A phenylalanine on a loop, just after two arginines, marks this site on a MoaD/ThiS family protein from Cyanophyceae.

Target sequence: MAVKVLVPTPLQQFTKNKATVECSASNVGDLIESLEASFPGIKARLCDEEGAPRRFLNFYVNSEDIRFLDGTKTPLKDGDEVSIVPAVAGG

The starting design is an 81-residue minibinder: SLNLLKELYEELQRIYDKGGPDAAKEMIEAVRRFVKENPGADKEMIRDLKEILIIYEGAVGEQIMREMLAPLKLMIKKFSQ

A model of the two together, with the target as the first chain:
Amino acid sequence: MAVKVLVPTPLQQFTKNKATVECSASNVGDLIESLEASFPGIKARLCDEEGAPRRFLNFYVNSEDIRFLDGTKTPLKDGDEVSIVPAVAGG
Amino acid sequence: SLNLLKELYEELQRIYDKGGPDAAKEMIEAVRRFVKENPGADKEMIRDLKEILIIYEGAVGEQIMREMLAPLKLMIKKFSQ
């Protein structure tokens, strides 16, 4: 498993309190499925009813927001880092 | 609806300021109660609050308390426009 995933604090209850997990995936969408297979229930927290990432969770691939990439189709390779981070108010 | 959202934020701020071992749970419950008791509120506002509940359900700890205030502050700014 070659992709490092930084898990947001509120969801670490699914990952045995680990802040970082490793998964195998070819894109962000596959990553979400891989996370669900390893940690049942986590996808319902990551995605809405339509399968889209929740608006109050930001997904980054190597520090770039996937909204400015290809969304869930954003490709992943060995050594990539995916951060899932709750939205933060600027004030 | 905006006044109600501001009242919820103030309630969450009071829970945050009080602290304690159950503060995160109390904050989550306050949001859940708001959603349940205000079915006639703005649909977009209620949808956003439900998303916050889904993300934070079952979460514990001091960092969770700090993180829950941020989305509500963004919502207040959004609905003030």

All structures and binding effects here are predicted by a model, and none is an experimental finding. Every change is made to the binder, starting from the best design so far, called the current lead.

## Design 1

Q: Binder Y56 in helix 3 rests on target P10, and A70 in helix 4 on target V88. By your best estimate, do Y56K and A70K strengthen, weaken or preserve binding?

A: They weaken it greatly, by this estimate. No reliable complex emerges. Charged lysines probably suit these nonpolar partners poorly, though either change could be responsible.

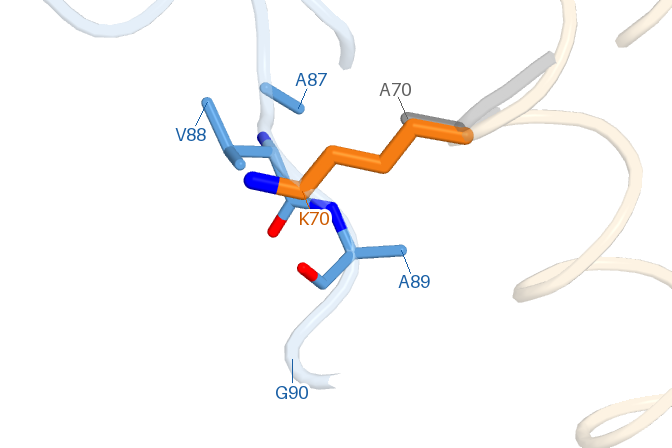
A70K laid onto the earlier pose near target V88 and A89, with the old side chain gray, the new orange and target residues blue. The close-ups each come from a single predicted structure, whose polar contacts are dashed; the text follows the consensus of the predictions, so the two can differ.

## Design 2

Q: In helix 4, binder K73 hydrogen-bonds to target G91's backbone, and L74 touches target A89. Do K73V and L74Y leave affinity intact?

A: Yes, predicted affinity is about the same, and the current lead stays. Valine has no steady partner, while tyrosine meets target F56. The G91 bond may be dispensable, or the aromatic contact may compensate.

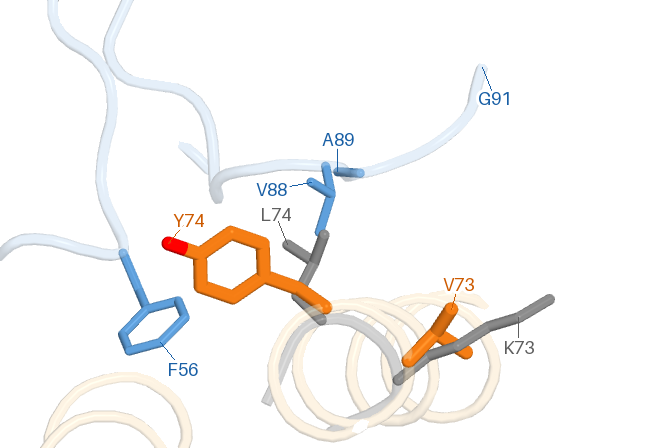
K73V and L74Y with target F56, A89 and G91.

## Design 3

Q: In the binder's loop, E57 makes backbone hydrogen bonds to target Q13 and R45, and G58 grazes Q13. Indicate whether E57W with G58N raises, lowers or preserves binding.

A: The pair lowers predicted binding, leaving the binder's placement uncertain. The loop may need glycine's flexibility, or an acid near target R45.

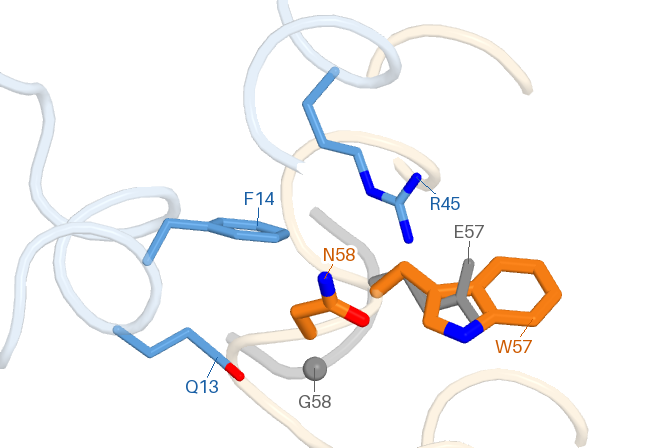
E57W and G58N with target Q13, F14 and R45.

## Design 4

Q: Binder E51 in helix 3 forms a salt bridge with target R54 and, like P71 in helix 4, touches target F56. Would E51D with P71S strengthen, weaken or preserve binding?

A: Strengthen it, by this estimate, and both changes enter the current lead. The shorter acid keeps the bridge but leaves F56, which serine still touches. Removing a proline may relax helix 4, though neither change is tested alone.

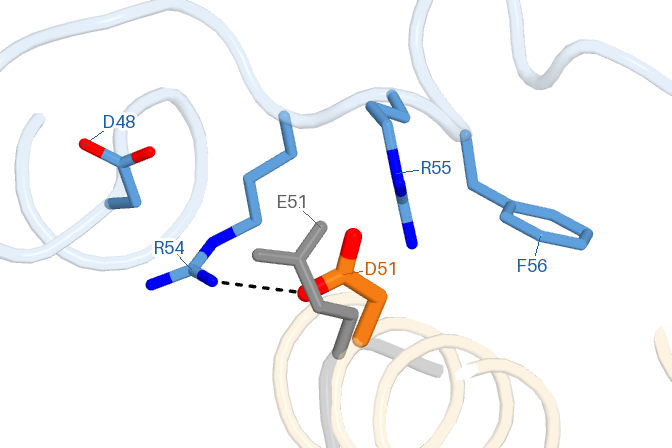
E51D with target R54, R55 and F56.

## Design 5

Q: Binder E67 in helix 4 only brushes target T9, P10, P86 and V88. Does E67K leave affinity intact?

A: No, predicted affinity drops sharply, and no dependable pose remains. Such light contacts do not explain the loss, but the charge reversal may be unwelcome at an arginine-rich site.

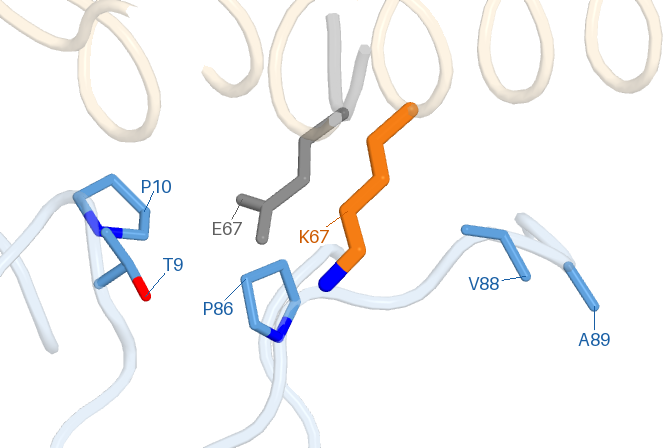
E67K with target T9, P10, P86 and V88.

## Design 6

Q: Binder A70 lies against target V88, in the target's tail. Indicate whether A70G raises, lowers or preserves binding.

A: It raises predicted binding greatly and joins the current lead. G70 forms a backbone-to-backbone hydrogen bond with target A89. Binder E67 gains a bond to target T9, S71 bonds to target A87's backbone, and K73 meets A89. Losing the methyl group probably lets the tail settle closer to helix 4.

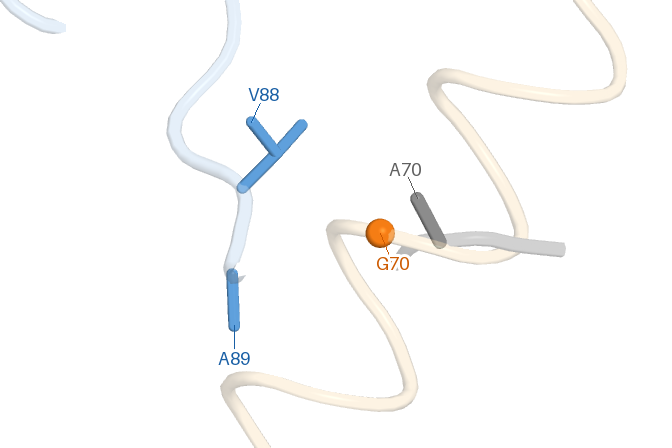
A70G with target V88 and A89.

## Design 7

Q: Binder D51 pairs with target R54 and bonds to target R55's backbone, while S71 touches target F56 and bonds to target A87. What is your estimate for binding after D51E and S71L?

A: It weakens, by this estimate. Glutamate keeps the bridge and leucine touches target F56 and V88, but the bonds to target R55, A87 and A89 vanish. Leucine has no hydroxyl to offer, and its bulk may displace the tail.

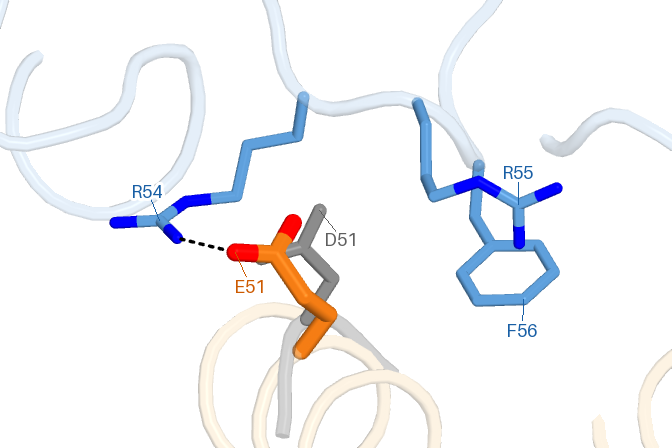
D51E with target R54, R55 and F56.

## Design 8

Q: Binder G58 skims target Q13, and L74 nestles against target F56, A87, V88 and A89. Do G58M and L74Y leave affinity intact?

A: No, predicted affinity falls steeply. Tyrosine keeps leucine's partners. M58 gains a backbone bond to Q13 as binder E57 loses its own, and binder D48 loses its salt bridge to target R55. Since design 2 tolerates L74Y, a distorted loop is the likelier cause.

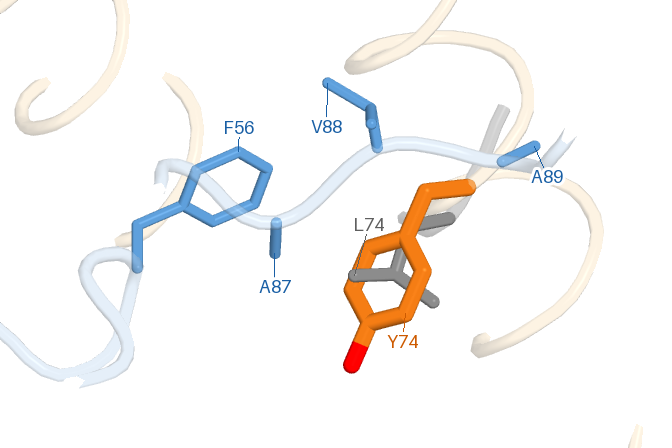
L74Y with target F56, A87, V88 and A89.

## Design 9

Q: Binder E67 and S71 hydrogen-bond to target T9 and A87, respectively. Indicate whether E67K with S71L raises, lowers or preserves binding.

A: The pair lowers predicted binding severely. Lysine hardly reaches T9, leucine touches only target F56, and binder G70 loses its bond to target A89. Helix 4 seems to lose its polar anchors.

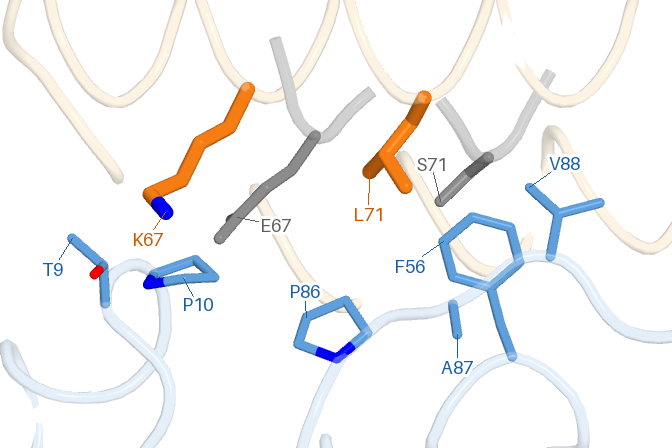
E67K and S71L with target T9, F56 and A87.

## Design 10

Q: In helix 3, binder I54 lies against target R45 and R54, with a backbone bond to R45, and Y56 touches target P10. Would I54F with Y56S strengthen, weaken or preserve binding?

A: Weaken it greatly, by this estimate, with no trustworthy pose. Phenylalanine may crowd the arginines, or little serine may leave P10 uncovered.

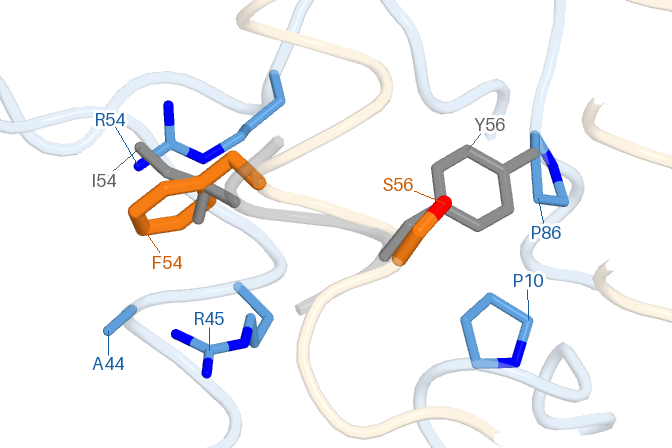
I54F and Y56S with target P10, R45 and R54.

## Design 11

Q: Binder I54 contacts target R45 and R54, while I64 in helix 4 covers target T9 and P10. Do I54M and I64F leave affinity intact?

A: No, predicted affinity drops heavily. Both keep their partners and methionine adds target A44, but binder Q63 loses T9 and binder I55 loses R54. The longer or bulkier side chains may push their neighbors away from the target.

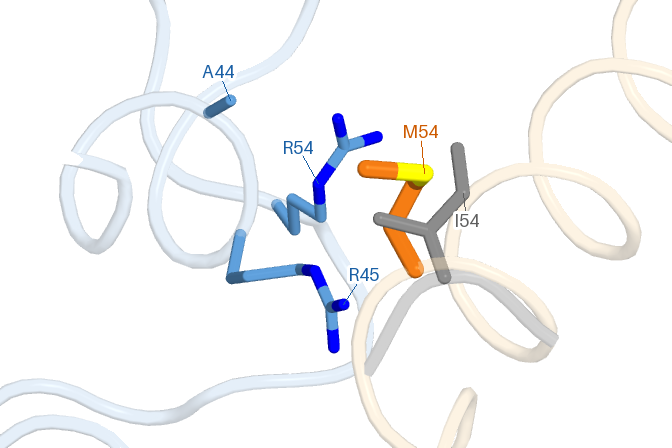
I54M with target A44, R45 and R54.

## Design 12

Q: Binder D48 in helix 3 bridges to target R55 and touches target F56, while G58 grazes target Q13. Indicate whether D48E with G58S raises, lowers or preserves binding.

A: The pair lowers predicted binding greatly. Glutamate finds no stable partner. Serine makes a backbone bond to Q13, but binder E57 loses both of its backbone bonds. Acid length, loop shape or both may matter.

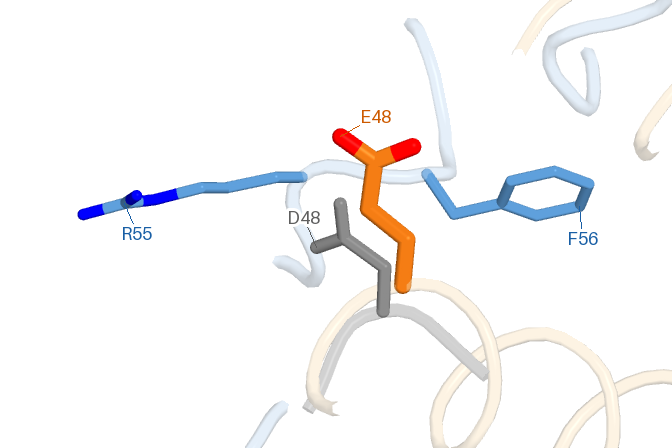
D48E with target R55 and F56.

## Design 13

Q: In helix 4, binder I64 covers target T9 and P10, and K78 sits near the similarly charged target R55. What is your estimate for binding after I64V and K78R?

A: It strengthens, by this estimate, and both changes enter the current lead. Valine keeps the same partners, and arginine still faces R55. A smaller residue may fit better at 64, but the contacts do not explain the gain.

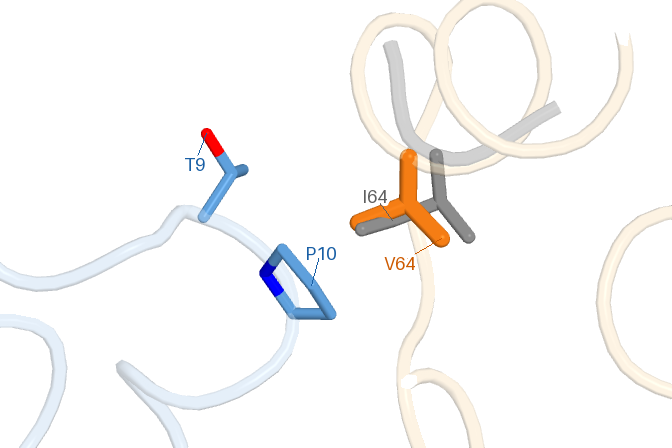
I64V with target T9 and P10.

## Design 14

Q: In helix 3, binder D48 and I52 touch target F56, and D48 pairs with target R55. Do D48E and I52T leave affinity intact?

A: No, predicted affinity falls sharply. Glutamate touches F56 without the bridge, threonine loses contact, and binder V64 leaves target T9 and P10. A longer acid and a more polar neighbor may together unseat the binder.

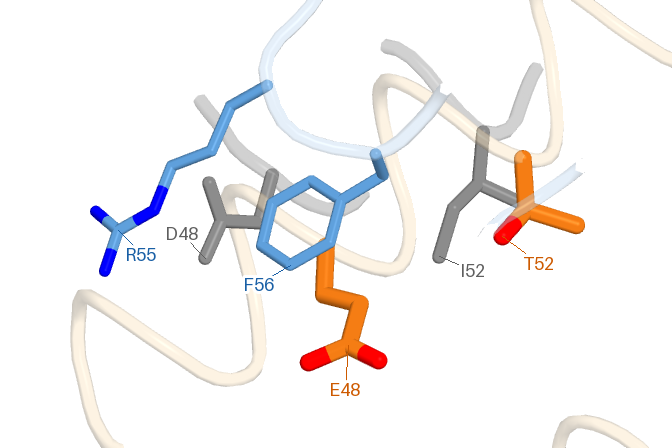
D48E and I52T with target R55 and F56.

## Design 15

Q: Binder D51 bridges to target R54, while K77 in helix 4 has no steady partner. Indicate whether D51E with K77R raises, lowers or preserves binding.

A: The pair preserves predicted binding, and the current lead stays. Glutamate keeps the bridge and bonds to target R55's backbone, while arginine grazes target A89. Either acid appears to serve at 51.

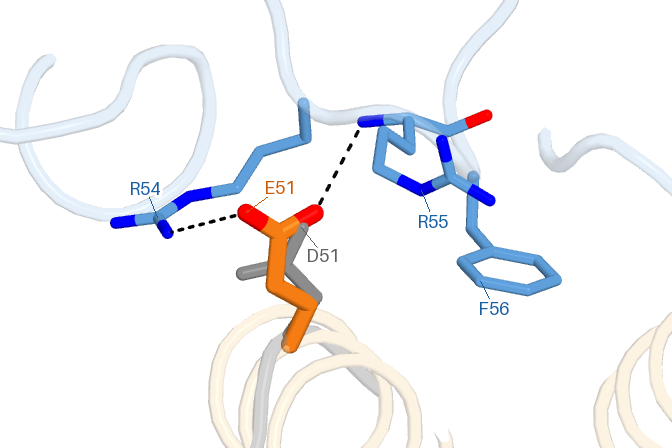
D51E with target R54, R55 and F56.

## Design 16

Q: Binder R47 in helix 3 lies near positively charged target R55, and L74 touches target F56, A87, V88 and A89. Would R47M with L74I strengthen, weaken or preserve binding?

A: Weaken it greatly, by this estimate. Methionine removes the like charge but makes no lasting contact, and isoleucine keeps the tail but loses F56. Branching nearer the backbone may prevent it from spanning both, although R47M could share the blame.

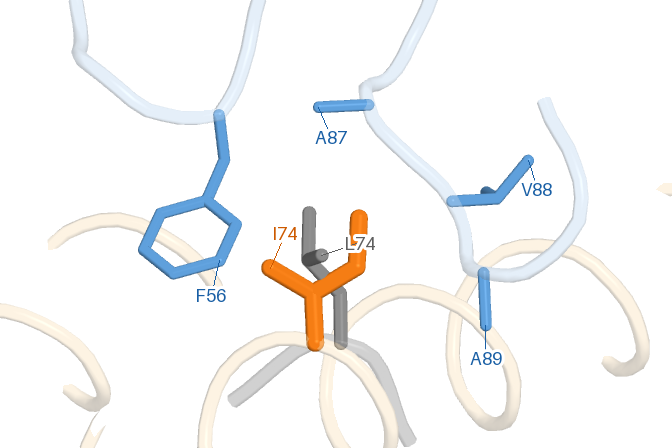
L74I with target F56, A87, V88 and A89.

## Design 17

Q: Neither binder K36 in helix 2 nor binder K77 steadily touches the target. Do K36R and K77R leave affinity intact?

A: Yes, predicted affinity holds, and the current lead stays. R36 remains unengaged, and R77 only brushes target A89 and G90. Swaps that keep the charge probably matter little outside the interface.

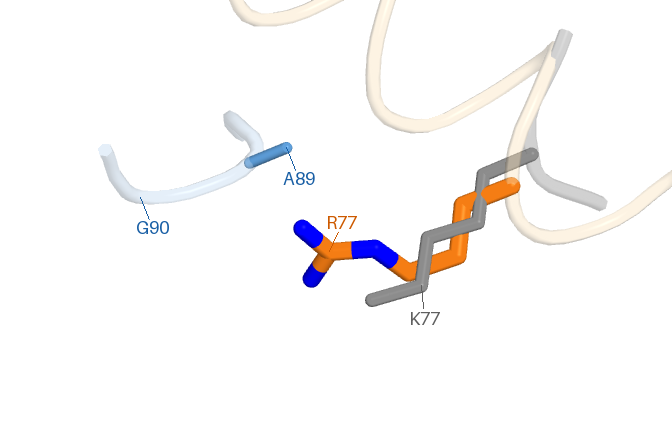
K77R with target A89 and G90.

## Design 18

Q: Binder E67 hydrogen-bonds to target T9 and rests on target P86. Indicate whether E67I raises, lowers or preserves binding.

A: It lowers predicted binding. Isoleucine keeps P86 but cannot bond to T9, and binder Q63 loses its T9 bond too. These losses apparently outweigh a new salt bridge between binder R47 and target D48.

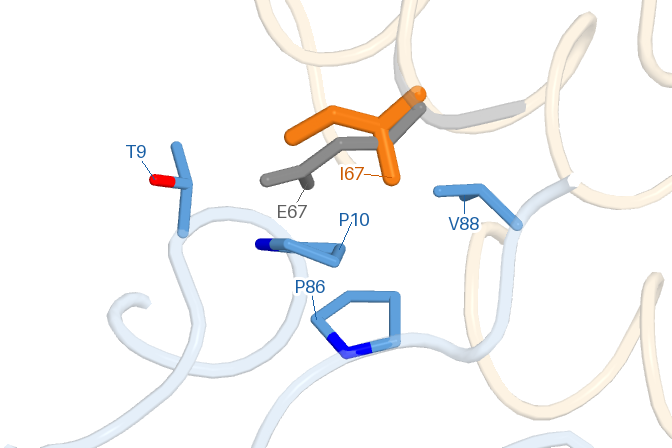
E67I with target T9 and P86.

## Design 19

Q: Binder K36 has no steady partner, and D51 pairs with target R54. What is your estimate for binding after K36R and D51E?

A: It is preserved, by this estimate, and neither change is kept. R36 stays unengaged, while glutamate again holds R54 and target R55's backbone. This tolerance suggests that position 71 drives the outcomes of designs 4 and 7.

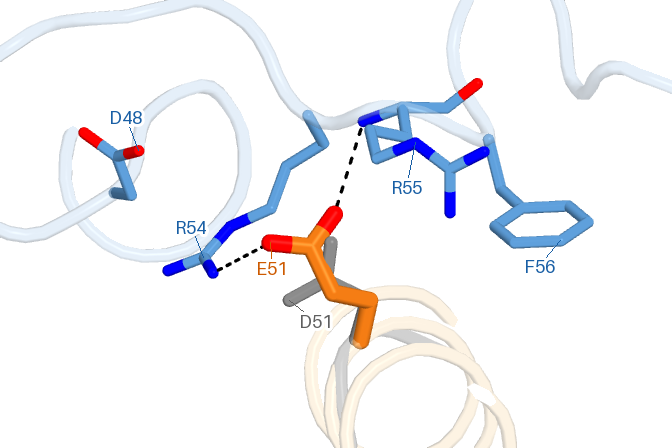
D51E with target R54, R55 and F56.

## What this target wants

Design 13 is the overall best, carrying E51D, I64V, A70G, P71S and K78R, and is predicted to bind far better than the start.

Final sequence: SLNLLKELYEELQRIYDKGGPDAAKEMIEAVRRFVKENPGADKEMIRDLKDILIIYEGAVGEQVMREMLGSLKLMIKRFSQ

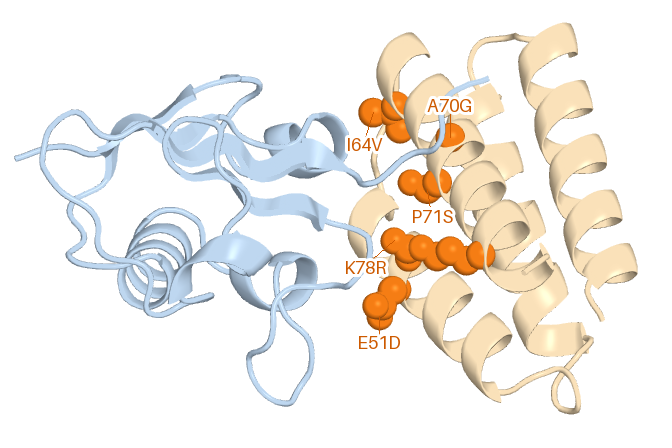
The final complex, with the target pale blue, the binder pale orange and side chains that differ from the start as orange spheres.

Along the target's tail, the predictions favor a close approach by binder helix 4. Glycine at 70 gives the clearest gain, serine at 71 bonds to the target backbone, and leucine at 74 spans the tail and target F56. Glutamate at 67, bonded to target T9, does better than either lysine or isoleucine.

Around target R54, R55 and F56, they favor acids beside nonpolar side chains: aspartate at binder 48, either acid at 51, and isoleucine at 52 and 54. Binder I55 lies at the center of this patch but is untested. Over target P10, the favored residues are tyrosine at binder 56 and a compact aliphatic side chain at 64, while glycine at 58 appears to preserve the loop's backbone bonds.

The predictions disfavor designs that replace binder G58, lengthen the acid at 48, put lysine at 67 or 70, or add bulk at 54, 64 or 71. Most of these warnings come from paired changes, so they are less certain than the findings at 67 and for A70G.